The target is 3-demethoxyubiquinol 3-hydroxylase from Acidovorax sp.

Target sequence: MDTLLVAADSALRTLFARPRAGEPSPARSLPAVDLSVEQRRLSSALMRVNHVGEVCAQGLYMAQSCVTRDPQLRSDLLAAAREETDHLAWTRERLDALGSRPSLLNPLWFAGAFAIGLVAARVSDQASLGFVVETERQVSAHLQGHLRRLPEADLPSRAIVDRMQRDEERHAAQAQAAGALPLPPPARWLMKAAAKVMTTTAHHI

Starting minibinder sequence: LEKEMMATRGMVLGTVSEVAEIIISKSPHSKKGKAELRKEAKEILKAAAKLHTKQMKEILKATS

Backbone model:
Amino acid sequence: MDTLLVAADSALRTLFARPRAGEPSPARSLPAVDLSVEQRRLSSALMRVNHVGEVCAQGLYMAQSCVTRDPQLRSDLLAAAREETDHLAWTRERLDALGSRPSLLNPLWFAGAFAIGLVAARVSDQASLGFVVETERQVSAHLQGHLRRLPEADLPSRAIVDRMQRDEERHAAQAQAAGALPLPPPARWLMKAAAKVMTTTAHHI
Amino acid sequence: LEKEMMATRGMVLGTVSEVAEIIISKSPHSKKGKAELRKEAKEILKAAAKLHTKQMKEILKATS
Repeated sequence: MDTLLVAADSALRTLFARPRAGEPSPARSLPAVDLSVEQRRLSSALMRVNHVGEVCAQGLYMAQSCVTRDPQLRSDLLAAAREETDHLAWTRERLDALGSRPSLLNPLWFAGAFAIGLVAARVSDQASLGFVVETERQVSAHLQGHLRRLPEADLPSRAIVDRMQRDEERHAAQAQAAGALPLPPPARWLMKAAAKVMTTTAHHI
Repeated sequence: LEKEMMATRGMVLGTVSEVAEIIISKSPHSKKGKAELRKEAKEILKAAAKLHTKQMKEILKATS
């Protein structure tokens, strides 16, 4: 029962609210940039994919926090979720500045990640942390690739992505240290396929 | 546009359902416990689909 209240609150904050970042955007102190139409389209697509990744991570963290009976793990998961709220705010603000929008499928991204996280956490904390590690590593990898693809002139987007990549690697290391079990190969393969669907889709819508 | 989005929505929901089923089927839960997990996952995805439908109706209204 408490799971539905947490899911609803988290979904509303993630999808619809304008969350206040606890830390200012890495782009805040950088000057506005003039980007060509094509540069703006590319930056928008990459930042939209980044935003979707944070939506998914929020779902996973919140789902496990609902289920775990370990108070320290719950506290750590909620702290990580707060950092993802910062990332949501930074990426959303950048999308607005680029004249763009978040993904039209965000409710499905969040709910899918939440459902997977909930089911995994019902199995064990270690299984759920395994999905967290896999997600954070995939997010870190695509953020790294985005730094190579983002226009050199788009310093504000690059600053956000650089900081997010470091945070995601830390989150993966924390989940690993907390006892994550490696995903079985079929689950890893499906997560990879799902990530491809997500990144391809969010790039366009 | 709407056709592409709905096809993608179907693919996303299907992929999530398959991942969830792999986790549930391999879990140590009883038959009753697995059934409860399947129901819980289905309700979450159903609610998400309803929310997404409402969101798209508002977007279409604003752009018509």

All structures here are computer models, and every effect on binding is predicted from them rather than measured.

Changing binder histidine 29 to glycine is predicted to be neutral. This loop residue gives up a hydrogen bond to the backbone of target Arg122, while binder Leu13 and Ser27 gain contacts that may compensate. The starting design remains the parent sequence, the best so far and the basis for the next variant.

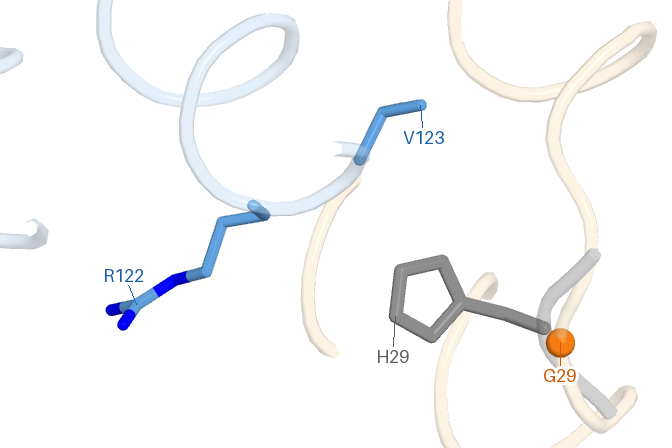
Histidine 29 to glycine near target Arg122 and Val123, with the old side chain gray, the new one orange and target residues blue. In every panel, a dashed line is a polar contact in that particular model; the text counts only contacts that most of the models share.

Valine 16 to lysine with leucine 37 to lysine is strongly disfavored by the calculation. Binder Val16 had rested against target Gly112 and Ile116, and Leu37 against target Arg122; the variant cannot be placed reliably. Either burying a charge or putting lysine beside arginine could be responsible, and both replacements are dropped.

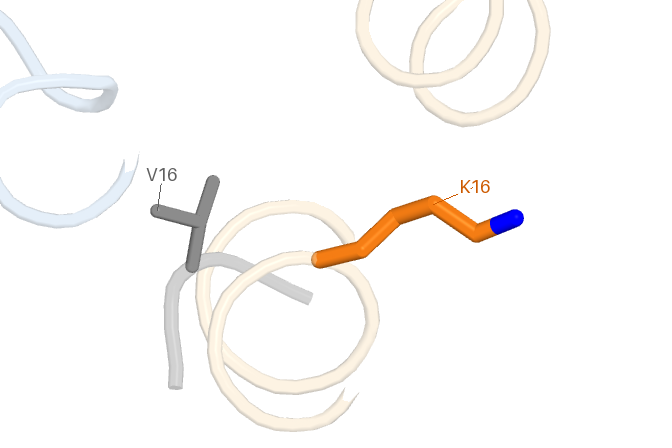
Valine 16 to lysine, with the old binder laid onto the new pose and no target residue close enough to draw.

Methionine 5 to tryptophan plus isoleucine 59 to valine is predicted to be harmless. Where methionine lay against target Leu105, tryptophan only grazes Leu105 and Ile205, and binder position 59 loses a faint contact with target Leu104. New contacts along the binder's second helix may offset this. The parent sequence stays.

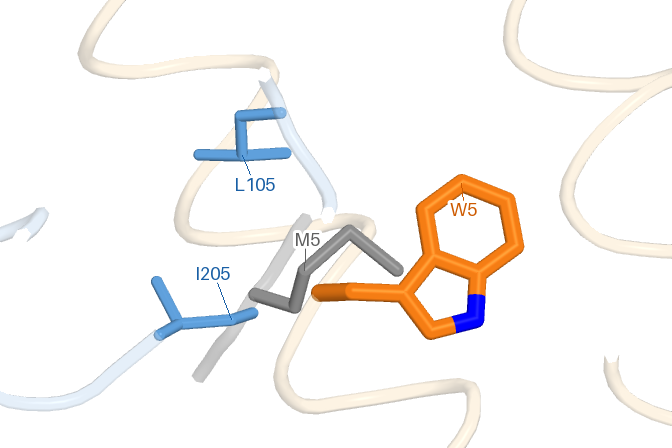
Methionine 5 to tryptophan beside target Leu105 and Ile205.

Computed binding goes down with isoleucine 23 to leucine. The side chain keeps target Phe131 but trades Val119 for Ala120 and Pro184, and the binder shifts, separating its Val19 from target Ile116. The two side chains are equal in size, so branching may affect the fit in this background. Isoleucine is retained.

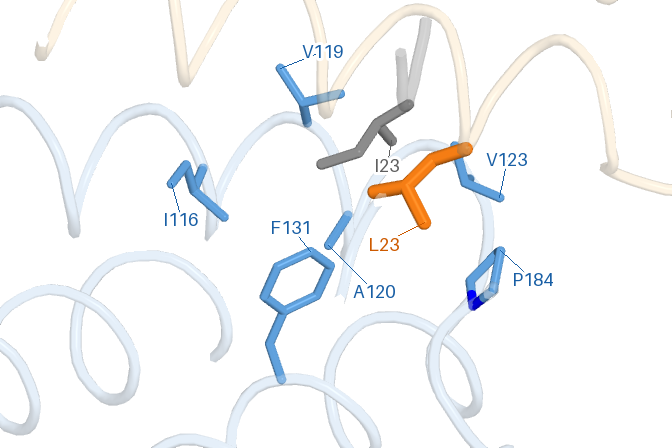
Isoleucine 23 to leucine among target Ile116, Val119, Ala120, Val123, Phe131 and Pro184.

Valine 19 to tryptophan is predicted to destabilize the complex severely. Valine sat against target Ile116 and Leu190, and with tryptophan no dependable binding arrangement emerges. The indole ring is probably too large for that space, and it is not kept.

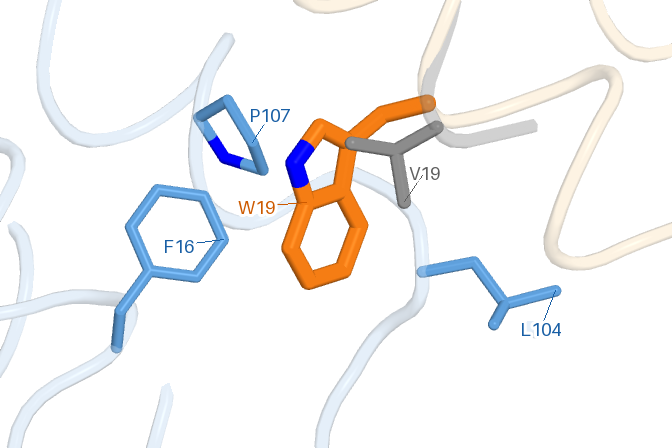
Valine 19 to tryptophan, with the old binder laid onto the new pose, near target Phe16, Leu104 and Pro107.

A variant combining methionine 5 to isoleucine, valine 12 to isoleucine, glutamate 18 to methionine and lysine 26 to tyrosine is predicted to be beneficial. All lie in the binder's first helix. Ile5 moves from target Leu105 to Ile205, Ile12 adds target Leu105 and Leu108 to its contact with Trp109, and Met18 reaches target Leu190, which glutamate did not. Binder Tyr26, like the lysine, has no consistent partner. Broader hydrophobic contact plausibly explains the gain, though no single replacement can be credited. This becomes the parent sequence.

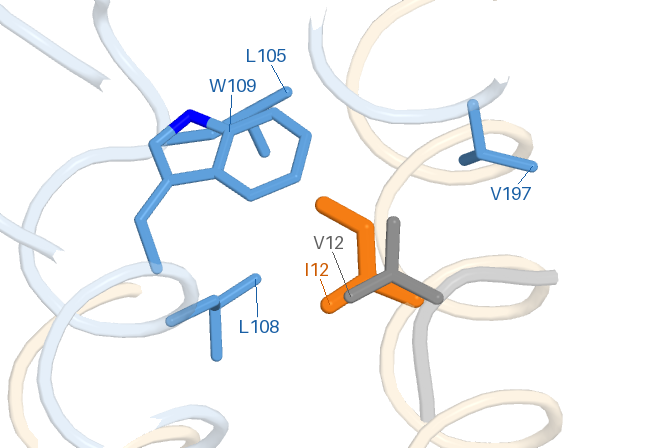
Valine 12 to isoleucine with target Leu105, Leu108, Trp109 and Val197.

With isoleucine 23 to phenylalanine and leucine 37 to glutamate, computed binding falls steeply. The original residues met target Val119 and Phe131, and target Arg122, respectively; the variant's position is uncertain. Crowding by the ring or loss of leucine's nonpolar surface may outweigh any attraction between glutamate and arginine. Neither is carried forward.

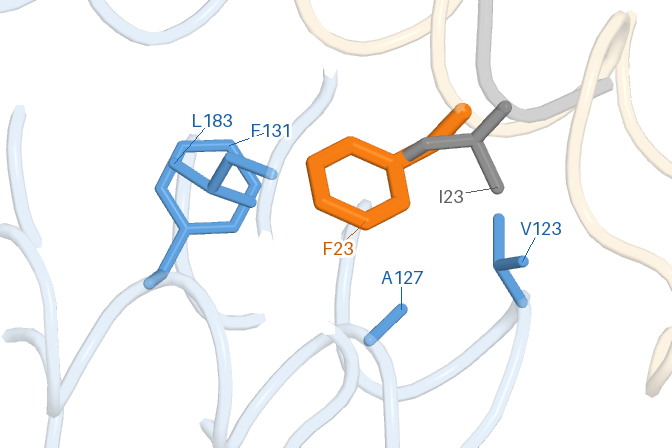
Isoleucine 23 to phenylalanine, with the old binder laid onto the new pose, near target Val123, Ala127, Phe131 and Leu183.

Alanine 20 to phenylalanine together with histidine 29 to aspartate is predicted to be very harmful. Alanine only brushed target Val119, whereas the ring presses on target Ala115 and Ile116. The loop's hydrogen bond disappears, and binder Ile12 and Ile44 lose contacts. The ring may wedge the surfaces apart, although aspartate could contribute. The variant is set aside.

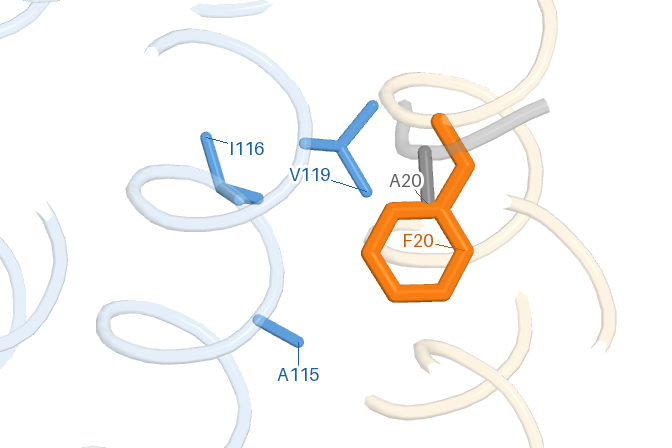
Alanine 20 to phenylalanine facing target Ala115, Ile116 and Val119.

Threonine 8 to valine, isoleucine 23 to leucine, proline 28 to lysine and histidine 29 to isoleucine together leave computed binding about level. Binder Val8 keeps target Leu105 and swaps Thr201 for Ile205. Binder Leu23 holds only target Val119, Lys28 has no regular partner, and Ile29 leans on target Arg122 without the hydrogen bond. Gains and losses elsewhere seem to balance, and the parent sequence is unchanged.

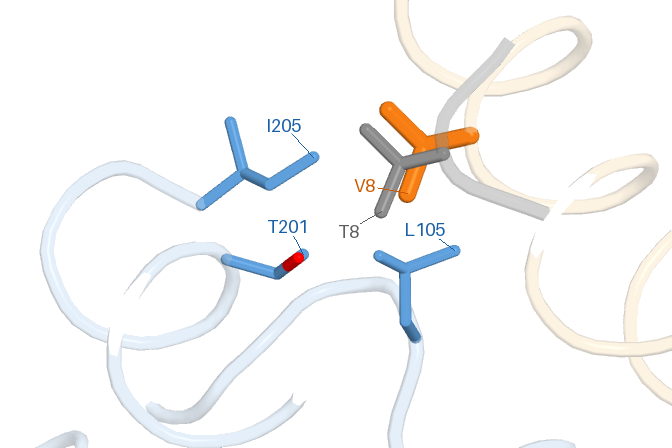
Threonine 8 to valine near target Leu105, Thr201 and Ile205.

The calculation slightly favors arginine 9 to leucine with alanine 49 to asparagine. Both old residues touched target Leu108, alanine only lightly, and neither new one makes a lasting contact in this model. The benefit may be indirect, as the binder shifts to bring its Thr8 onto target Trp109 and its Met11 onto target Ala194, while giving up some other contacts. Both replacements enter the parent sequence.

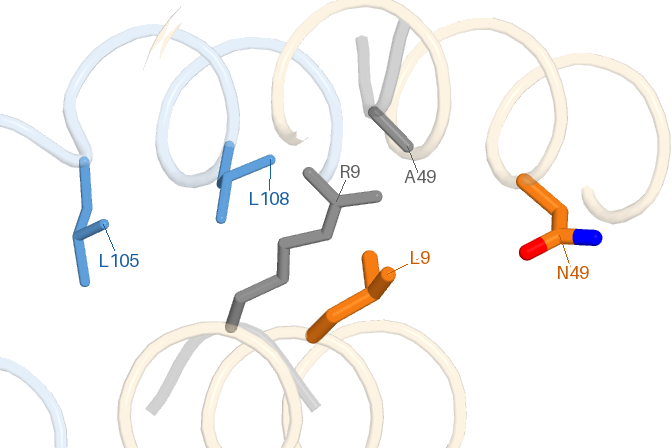
Arginine 9 to leucine and alanine 49 to asparagine, with target Leu105 and Leu108.

Threonine 8 to glutamate plus tyrosine 26 to valine is predicted to be highly deleterious. In the parent sequence, Thr8 lies against target Leu105 and Trp109, and Tyr26 now against target Pro184 and Pro186. The variant has no well-defined pose. A carboxylate in a nonpolar patch is a likely cause, though it is not tested alone, and the pair is discarded.

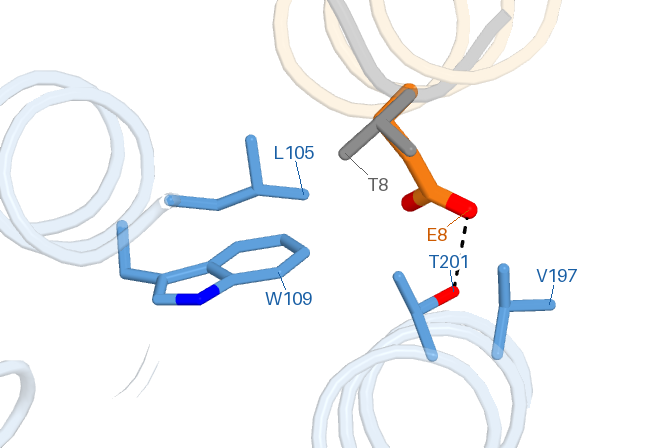
Threonine 8 to glutamate among target Leu105, Trp109, Val197 and Thr201.

Histidine 29 to leucine sends computed binding sharply down. The histidine at this stage hydrogen-bonds to the backbone of target Val123, and the variant cannot be positioned with confidence. Because glycine and, in combination, isoleucine were tolerated in earlier backgrounds, the contacts do not explain so large a drop. Histidine stays.

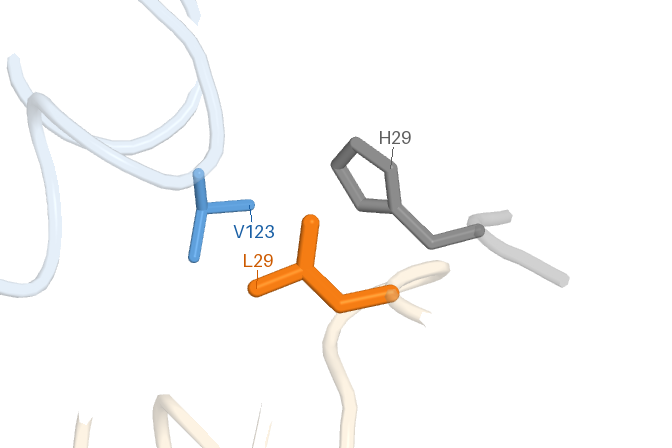
Histidine 29 to leucine beside target Val123.

Isoleucine 23 to phenylalanine with serine 27 to valine is heavily disfavored by the calculation. The ring leaves target Val119 and extends to Ala127 and Leu183, while binder Val27 sits closer against target Val123. Binder Thr15, Val16 and Val19 each lose a contact, suggesting that the added bulk unseats the first helix. Neither replacement is kept.

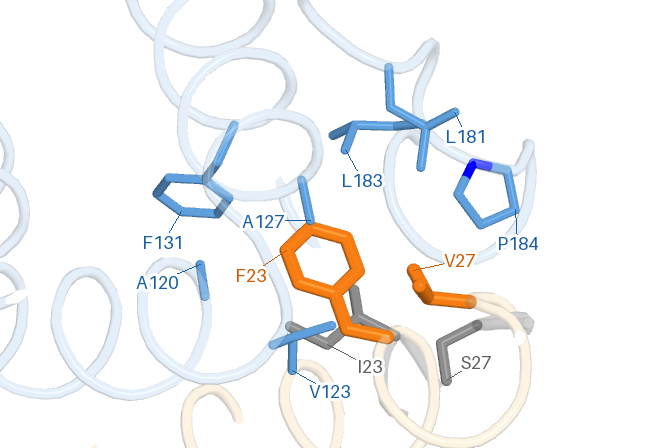
Isoleucine 23 to phenylalanine and serine 27 to valine, near target residues including Ala120, Val123, Ala127, Phe131 and Leu183.

Tyrosine 26 to aspartate is predicted to stabilize the complex. The shorter side chain keeps target Pro184 and loses Pro186. Farther away, binder Lys50 forms a salt bridge with target Asp2, and binder Ala47 and Leu51 meet target Asp2 and Asp9, respectively. These second-helix gains may account for a result that the local contacts do not. Asp26 joins the parent sequence.

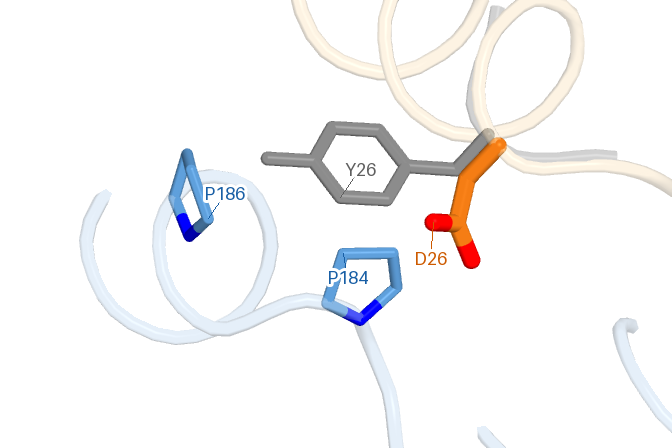
Tyrosine 26 to aspartate beside target Pro184 and Pro186.

Computed binding goes up slightly with valine 19 to leucine. Valine touched target Phe131 and Leu190; leucine also reaches Ile116, Ala187 and Met191. Taken with the tryptophan result, this suggests a hydrophobic pocket with room for one more carbon but not a double ring. Leucine is carried forward.

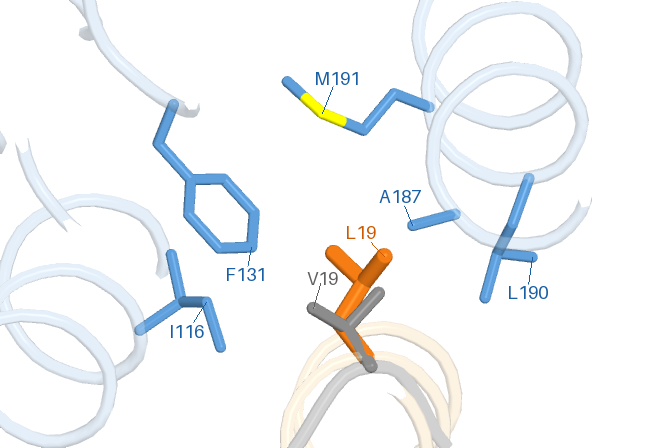
Valine 19 to leucine among target Ile116, Phe131, Ala187, Leu190 and Met191.

Changing aspartate 26 to tyrosine is predicted to be neutral. The ring regains target Pro186 alongside Pro184, with small adjustments along the binder's first helix. Aspartate's earlier advantage thus appears to depend on the surrounding sequence. The parent sequence keeps Asp26.

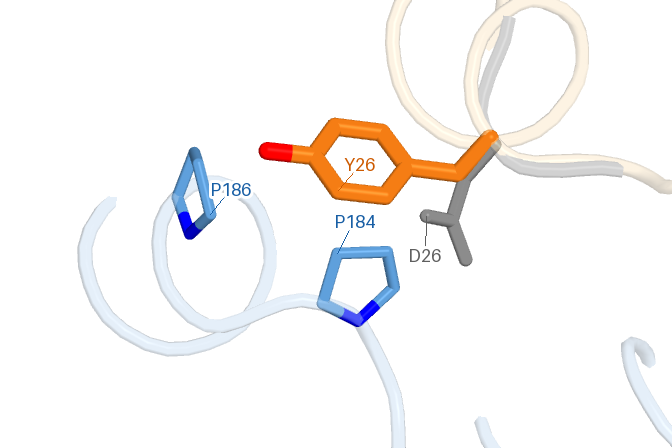
Aspartate 26 to tyrosine beside target Pro184 and Pro186.

Alanine 48 to threonine with threonine 63 to asparagine is predicted to be slightly helpful. Glancing contacts from the binder's second helix become fuller, Thr48 with target Ala115 and Asn63 with target Leu104. Binder Glu58 also comes near the like charge of target Asp9, which may limit the gain. Both replacements are kept.

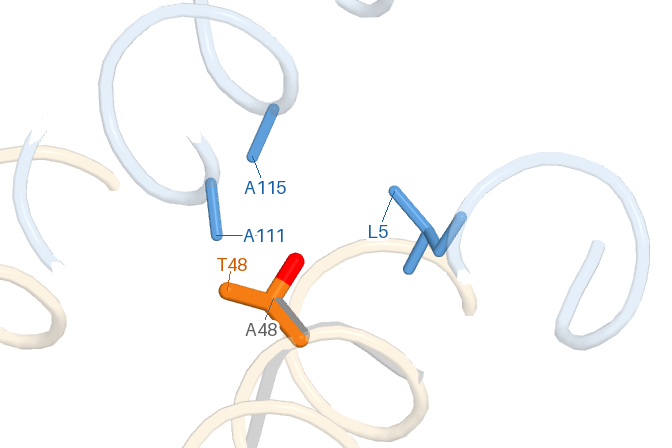
Alanine 48 to threonine near target Leu5, Ala111 and Ala115.

This last variant is the best overall, with a confidently modelled interface and computed binding far above that of the start.

Final sequence: LEKEIMATLGMILGTVSMLAEIIISDSPHSKKGKAELRKEAKEILKATNKLHTKQMKEILKANS

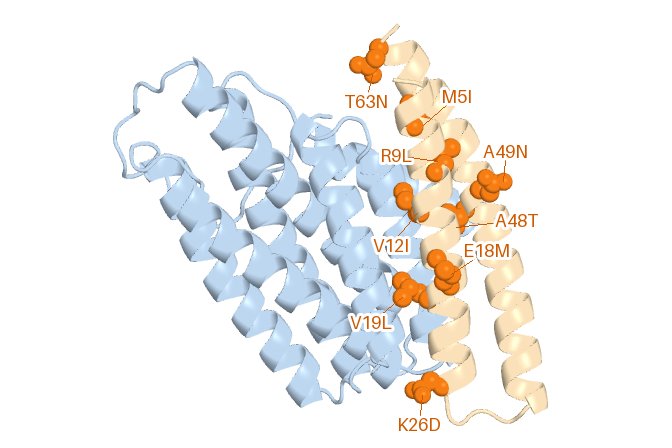
The final complex, with the target pale blue, the binder pale orange and side chains that differ from the start as orange spheres.

Against this target, the predictions favor a first helix lined with medium-sized nonpolar side chains. Binder Ile12 covers target Leu108 and Trp109, Val16 fits against target Gly112 and Ile116, and Met18 meets target Leu190. Leucine suits binder position 19, between target Ile116, Phe131 and Leu190, and isoleucine suits position 23, beside target Val119 and Phe131. The second helix adds packing from Ile44 and Thr48 around target Ala115, and salt bridges from Glu40, Lys50 and Glu58 to target Arg122, Asp2 and Arg13, respectively, though none of these is tested alone. Binder position 26 accepts aspartate or tyrosine, and histidine is the safest choice at 29.

The predictions argue against tryptophan at binder position 19 and leucine at 29. On the less direct evidence of paired replacements, they also discourage phenylalanine at 20 or 23 and charged side chains at 8 or 16, where compact, uncharged residues face a largely hydrophobic target surface.